Researcher: The site on this DUF2147 domain-containing protein from an unclassified Methylocystis mixes greasy side chains, backbone groups and charges, mostly along strands. How can a helical minibinder cover the nonpolar part and still satisfy its polar neighbours?

The target sequence is: MRLASLALLGIFASCGAARADNDVQGVWLTEGGKAHVRIAPCGGDMCGTVAHVFANPAGDGARDSHNPDPKLRSRPVVGVQVLTHFKPENGAWTGGRVYDPEEGKSYTGSLQVQPNGMLKLTACLSILCQSELWRRVK

The starting binder is: MDEVERRLDDLVRKRIFVIRLLRAVPPGSEAAEEYQEIADLARRLIRKLLAKNGLEEYFEEVDRAILAQ

Structure prediction before any mutation:
Amino acid sequence: MRLASLALLGIFASCGAARADNDVQGVWLTEGGKAHVRIAPCGGDMCGTVAHVFANPAGDGARDSHNPDPKLRSRPVVGVQVLTHFKPENGAWTGGRVYDPEEGKSYTGSLQVQPNGMLKLTACLSILCQSELWRRVK
Amino acid sequence: MDEVERRLDDLVRKRIFVIRLLRAVPPGSEAAEEYQEIADLARRLIRKLLAKNGLEEYFEEVDRAILAQ
């Protein structure tokens, strides 16, 4: 009677969960070469701070001029926390806040290092999401 | 190319959807403010996608077509 023998399939067990906790730390060049962002632990979360600005005639002298709070508009963009409240989840960092100084707007975000070593930042407002790929500097 | 078209189609459909929601609520309501913010973001993302691909000259036509829905 019929029924072919099934081939044995190898199972790849991956212990990848621990790698996500450290993979996002470092200095990253944002998409378009616009800035450096330093990502580091912050009180149990992962946070990101602008380290350098390239896509502005003022360079590191660029100001947070579109901030919704008028009292913050004269502060330098260097030193601003643009990523806050990211928490580890299933090999990524999720539920974070993304602040964009160019627009003065904030979004919900996630971070995940890709197999090619790029950092994928996804930023969402409701049903609208946009992703960027950042390149590791160090 | 196909990915850019798929992304543009997705943004356009979502913007039309949110504009429809915006038109269905009282002007000045909290819901209207939220829907307006989402619609504005979709408009900016459409413009950015077109610009990135050398197509910014078509933005005004696309914007007008969406608002006409």

Modeller: The binder's first two helices meet the target around Leu125, Ile127 and Leu128, and reach polar residues such as Glu103 and Gln130. Every structure and binding effect here, however believable, is computed rather than measured.

Researcher: What happens when the binder takes p.Arg7Glu, p.Leu41Thr, p.Ala42Gly and p.Tyr58Leu together?

Modeller: That is a predicted gain, and all four carry forward. In helix 1, position 7 gives up hydrogen bonds to the target's Cys129 backbone and Gln130. In helix 2, Thr41 keeps the target's Leu125 and Leu128 but loses Tyr107, while Gly42 only grazes Leu128. Position 58, in helix 3, stays off the interface. The binder's Leu45 gains a backbone hydrogen bond with Gln130, and its Lys48 pairs with Glu103, though its Arg44 nears the like-charged Lys105. Smaller side chains may let helix 2 settle closer, but no mutation can be credited alone.

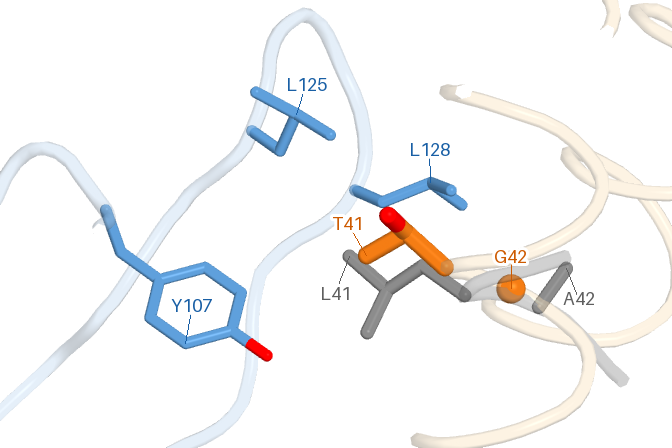
The mutations p.Leu41Thr and p.Ala42Gly, with old side chains gray, new ones orange, and target Tyr107, Leu125 and Leu128 blue. These views use one predicted model apiece and draw its polar contacts as dashes; the text follows the consensus of the predictions, so the two can differ.

Researcher: What about adding p.Ile38Phe, p.Leu45Ile and p.Leu49Tyr, all in helix 2?

Modeller: This variant is superior by the score and becomes the best design so far. Phe38 trades the target's Leu128 for Leu125, keeping Ser126. Ile45 adds Cys129 to its contacts with Leu128 and Gln130 but loses the backbone hydrogen bond. Position 49 no longer brushes Gln130, and the binder's Lys14 lets go of Leu128. These mixed changes leave the gain unexplained.

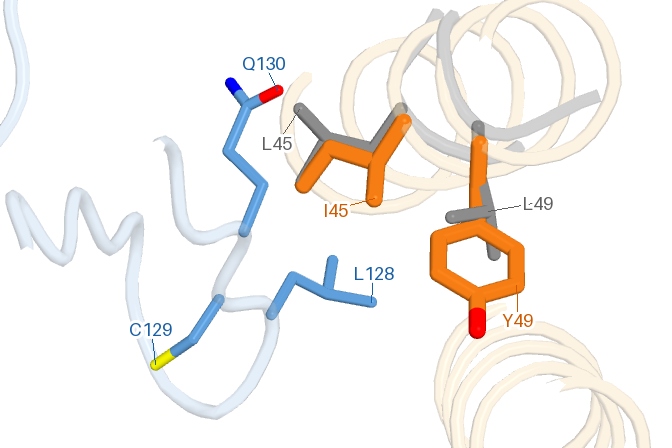
The mutations p.Leu45Ile and p.Leu49Tyr beside target Leu128, Cys129 and Gln130.

Researcher: How does p.Arg15Met fare in helix 1?

Modeller: It is a large predicted loss, with no reliable placement on the target. Arg15 only skims the target's Leu128, so its contacts don't account for this.

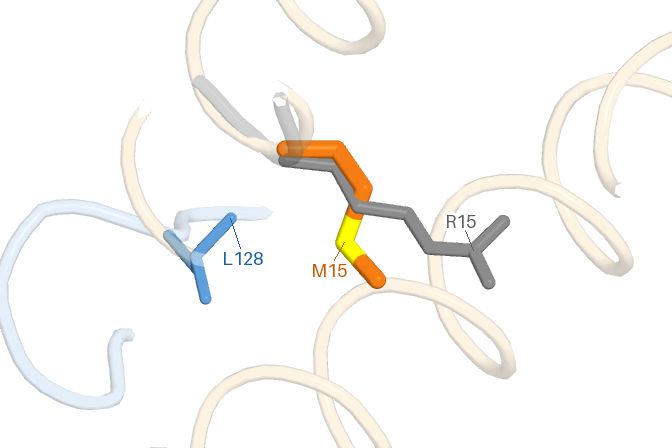
The mutation p.Arg15Met near target Leu128, overlaid on the earlier design's pose.

Researcher: And p.Gly42Ala, restoring the starting residue?

Modeller: It is expected to hurt badly, and the binding arrangement becomes uncertain. Gly42 lies just within reach of the target's Leu128, so even a methyl group may crowd it. Alanine sat against that leucine in the starting design, so any crowding would depend on the surrounding mutations.

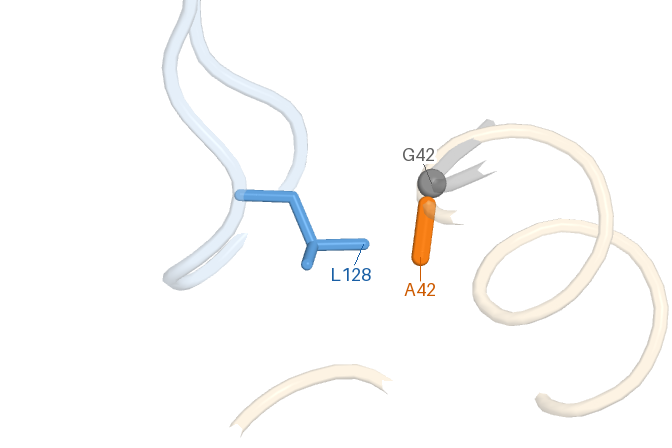
The mutation p.Gly42Ala beside target Leu128.

Researcher: Suppose we combine p.Phe17Tyr, p.Phe38Trp, p.Gly42Tyr and p.Arg44Gln.

Modeller: The calculation strongly disfavors that and finds no convincing complex. In helix 1, Phe17 rests on the target's Ile127, and tyrosine adds a hydroxyl there. In helix 2, positions 38 and 42 grow bulkier, while Gln44 cannot keep arginine's salt bridge to the target's Glu103. Any of these could contribute.

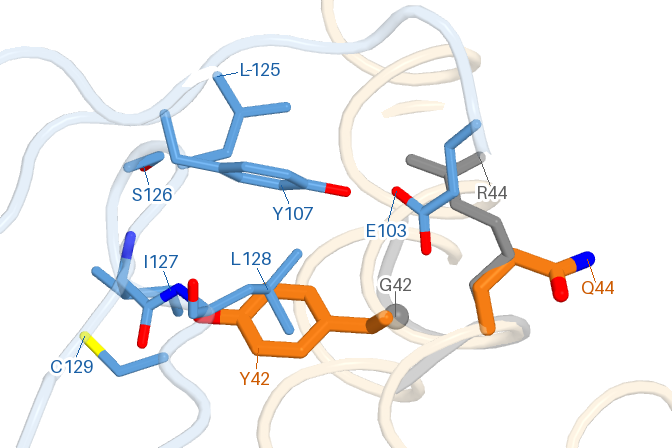
The mutations p.Arg44Gln and p.Gly42Tyr, overlaid on the earlier pose near target Glu103, Tyr107 and Leu125 through Cys129.

Researcher: What of p.Phe17Val, p.Phe38Leu, p.Gly42Asp and p.Arg44Ile at the same positions?

Modeller: This variant is predicted to bind far worse, and its position is unresolved. Side chains shrink against the target's Ile127 and Leu125, a charge arrives beside its greasy Leu128, and the partner for its Glu103 disappears. The effects can't be separated, though every replacement of Gly42 so far accompanies a large loss.

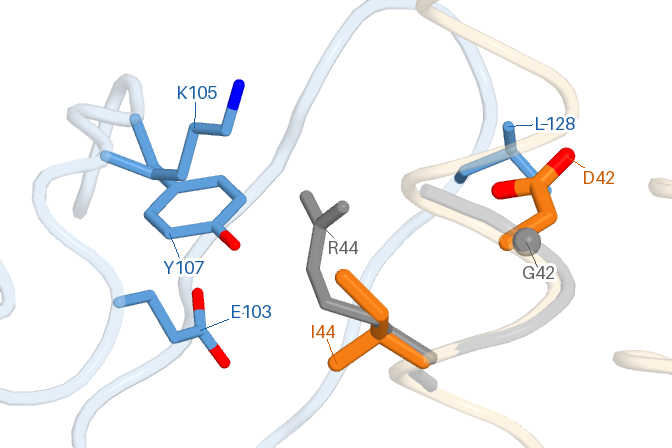
The mutations p.Arg44Ile and p.Gly42Asp, overlaid on the earlier pose with target Glu103, Lys105, Tyr107 and Leu128.

Researcher: How about p.Arg15Gln, p.Phe17Met, p.Ile45Ser and p.Lys48Thr?

Modeller: They are far inferior by the score, with no trustworthy docking. Serine offers little to cover the target's Leu128, Cys129 and Gln130, and threonine cannot replace the salt bridges from Lys48 to its Asp100 and Glu103. Helix 1 also loses a charge and an aromatic ring, so the blame may be shared.

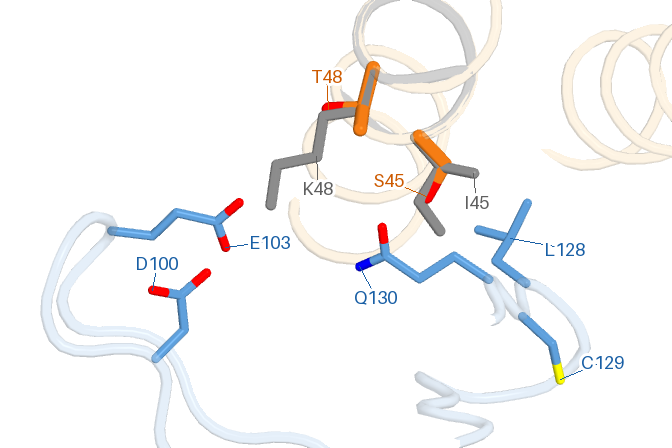
The mutations p.Ile45Ser and p.Lys48Thr, overlaid on the earlier pose with target Asp100, Glu103 and Leu128 through Gln130.

Researcher: What does p.Lys14Glu do alone?

Modeller: It brings a large predicted loss and leaves the binder without a clear seat. From helix 1, Lys14 lies along the target's Ile127, and in the starting design it also hydrogen-bonds to that backbone. Glutamate is shorter and cannot donate to a carbonyl, which may matter here.

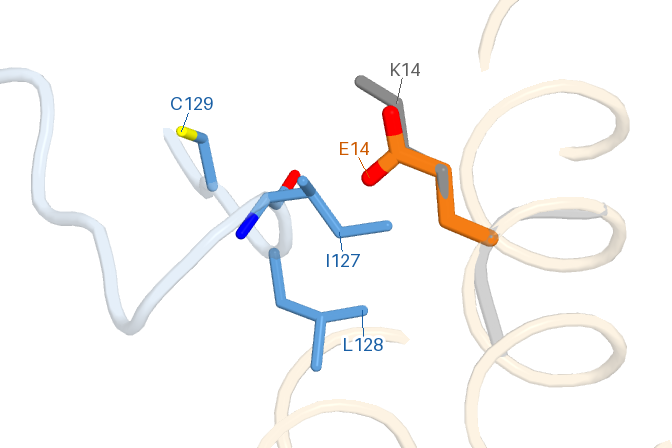
The mutation p.Lys14Glu, overlaid on the earlier pose with target Ile127, Leu128 and Cys129.

Researcher: And p.Ile45Gln?

Modeller: This is strongly disfavored by the calculation, and no dependable complex emerges. Ile45 covers the target's Leu128 through Gln130. An amide there would probably shed water without finding compensating hydrogen bonds.

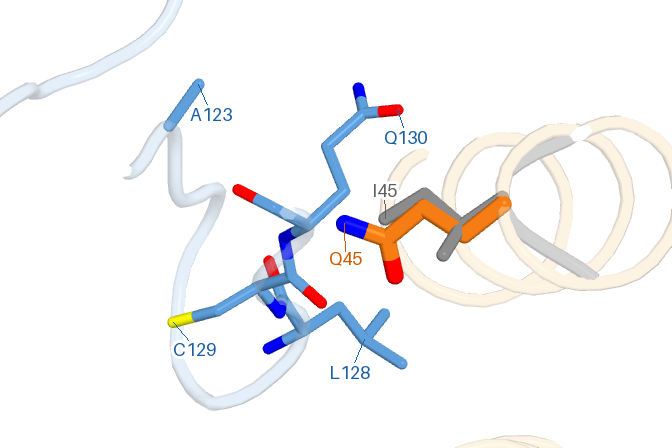
The mutation p.Ile45Gln, overlaid on the earlier pose with target Ala123, Leu128, Cys129 and Gln130.

Researcher: Further along helix 2, what about p.Lys52His?

Modeller: Expect it to hurt greatly, with the modelled placement in doubt. Lys52 forms a salt bridge with the target's Glu31 and a hydrogen bond to its Ser131 backbone. Histidine, shorter and mostly neutral, probably cannot maintain both.

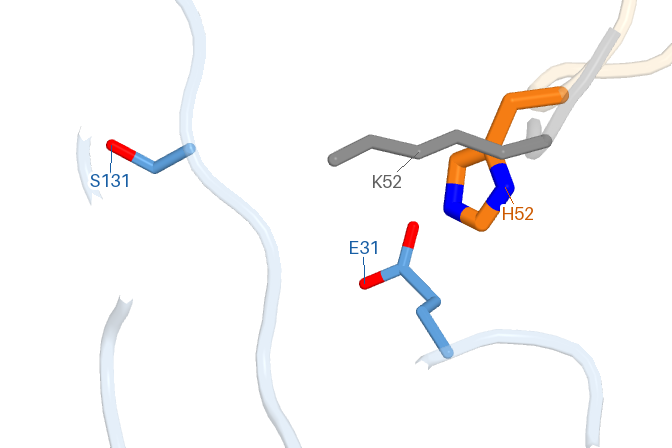
The mutation p.Lys52His with target Glu31 and Ser131.

Researcher: How does p.Glu37Gln compare, earlier in that helix?

Modeller: It is predicted to bind worse. Both residues lean against the target's Leu125, so the contacts show no cause. Losing a negative charge near the target's Lys105 is one possibility.

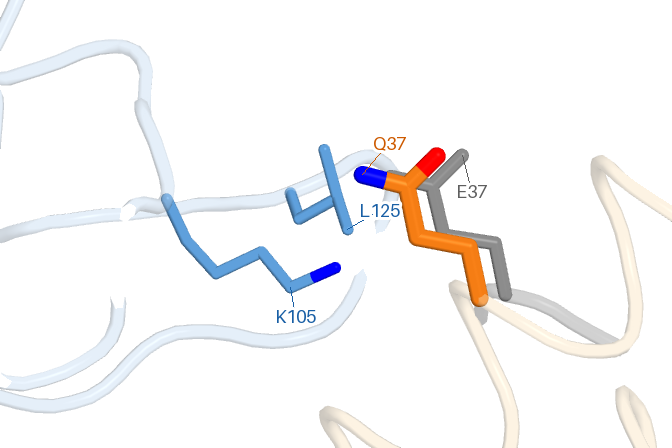
The mutation p.Glu37Gln with target Lys105 and Leu125.

Researcher: Consider p.Lys14Val, p.Phe38Trp and p.Ile45Leu.

Modeller: Together they give a large predicted loss and no credible arrangement. Valine lacks lysine's reach along the target's Ile127, and tryptophan adds bulk by its Leu125 and Ser126. Leu45 is accommodated in earlier designs, so the other two look more suspect, though none is isolated.

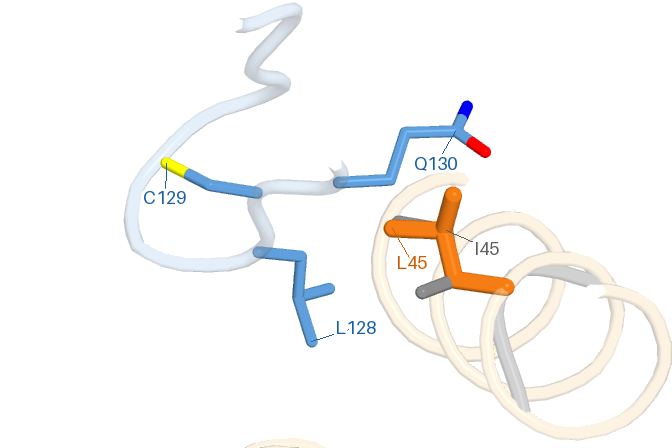
The mutation p.Ile45Leu, overlaid on the earlier pose with target Leu128, Cys129 and Gln130.

Researcher: What about p.Phe38Ile, another return to a starting residue?

Modeller: It is predicted to bind far better and is now the best design so far. Ile38 keeps the target's Leu125 and Ser126, and the binder's Lys14 regains Leu128. The smaller, branched side chain may let both helices fit around this loop. The earlier variant that introduced Phe38 therefore probably gained despite it.

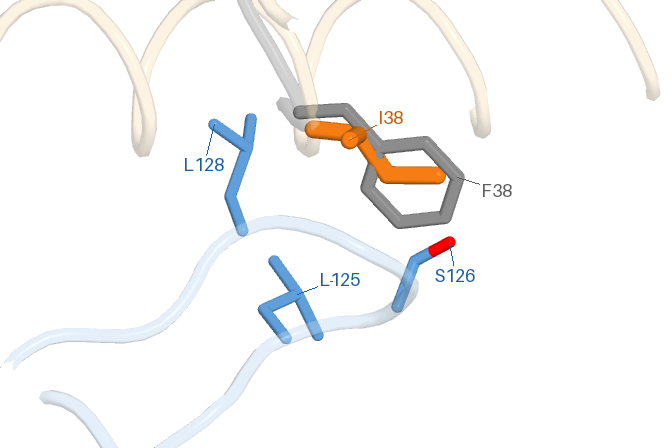
The mutation p.Phe38Ile with target Leu125, Ser126 and Leu128.

Researcher: On that background, what does p.Ile45Phe do?

Modeller: It is expected to help, and it carries forward. Phe45 retains the target's Leu128, Cys129 and Gln130, reaches Tyr107, and restores the backbone hydrogen bond with Gln130. The binder's Lys14 again hydrogen-bonds to the Ile127 backbone, and its Lys48 settles against Gln130. The ring seems to fill space that isoleucine leaves open.

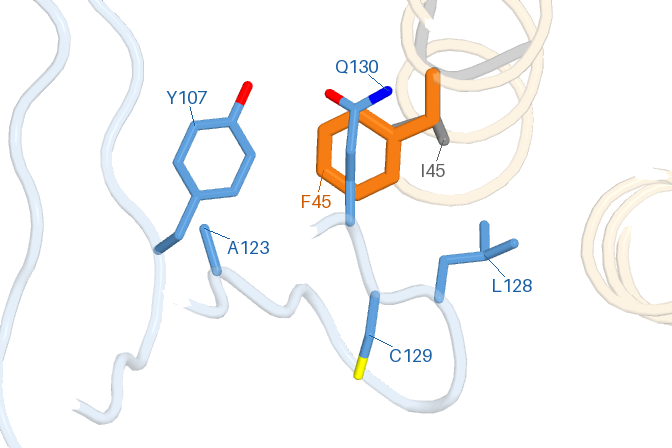
The mutation p.Ile45Phe with target Tyr107, Ala123, Leu128, Cys129 and Gln130.

Researcher: What if we make p.Lys14Arg, p.Glu37Asp, p.Phe45Tyr and p.Lys52Arg?

Modeller: The variant is far inferior by the score. Arg14 and Arg52 keep the lysines' contacts, and Asp37 keeps the salt bridge that Glu37 now makes with the target's Lys105. Tyr45 hydrogen-bonds to the target's Ala123 backbone but no longer nestles against Tyr107, which gains a hydrogen bond from the binder's Arg44. Burying a hydroxyl may be costly, but the contacts don't explain so large a drop.

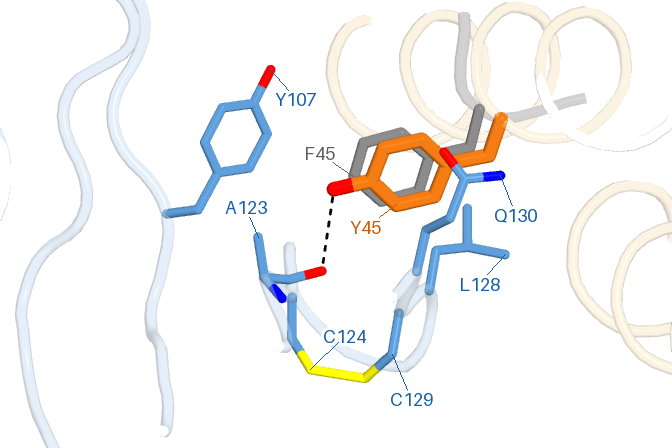
The mutation p.Phe45Tyr with target Tyr107, Ala123, Cys124 and Leu128 through Gln130.

Researcher: And p.Lys48Asn?

Modeller: The prediction is essentially unchanged, so Lys48 stays. Asparagine gives up a salt bridge to the target's Glu132 and hydrogen-bonds to Gln130 instead of resting against it. The binder's Glu37 shifts from Lys105 to Leu125, and its Arg44 bonds to Tyr107. These exchanges may roughly cancel.

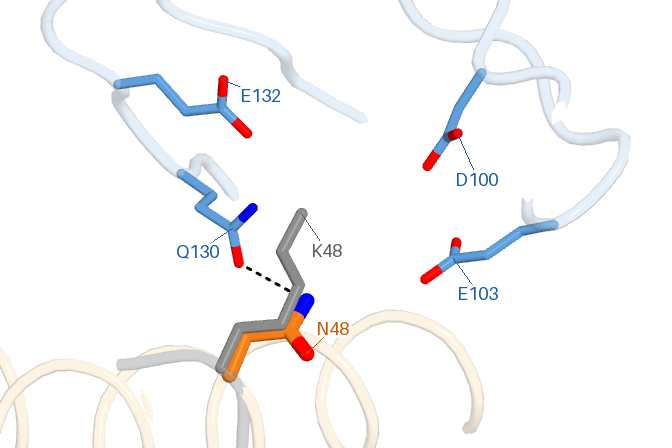
The mutation p.Lys48Asn with target Asp100, Glu103, Gln130 and Glu132.

Researcher: Which design comes out best overall?

Modeller: The one carrying p.Arg7Glu, p.Leu41Thr, p.Ala42Gly, p.Leu45Phe, p.Leu49Tyr and p.Tyr58Leu. It is predicted to bind far better than the start, with a confidently modelled interface.

Its sequence is: MDEVERELDDLVRKRIFVIRLLRAVPPGSEAAEEYQEIADTGRRFIRKYLAKNGLEELFEEVDRAILAQ

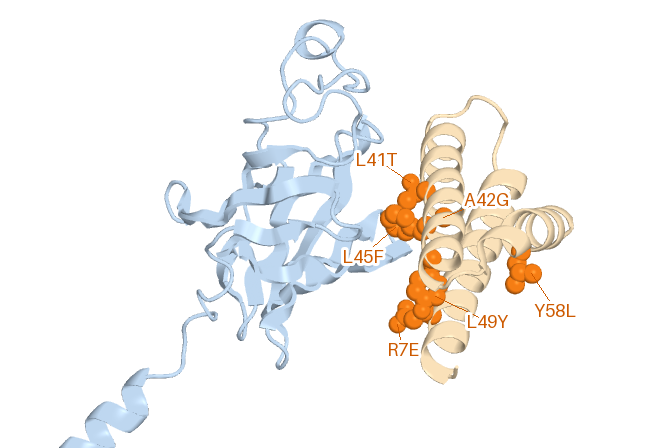
The final complex, with the target pale blue, the binder pale orange, and side chains that differ from the start as orange spheres.

Researcher: So what does this target want from a binder?

Modeller: The predictions favor a closely fitted nonpolar centre. The binder's Lys14, Phe17 and Val18 cover the target's Ile127, with Lys14 also bonding to its backbone. Ile38 and Thr41 meet Leu125, Gly42 seems to leave room for Leu128, and Phe45 spans Tyr107 and Leu128 through Gln130.

Around that centre, they favor complementary charges: the binder's Glu37 for the target's Lys105, Lys52 for Glu31, and probably Arg44 for Glu103, though Arg44 is never changed alone. Arg15 is worth keeping for unclear reasons, while position 48 tolerates asparagine.

They disfavor an aromatic ring at binder position 38, a side chain at 42 in this setting, a polar amide at 45, an acid at 14, and lost charges at 37 or 52. Even several conservative swaps that preserve most contacts can add up to a large predicted loss.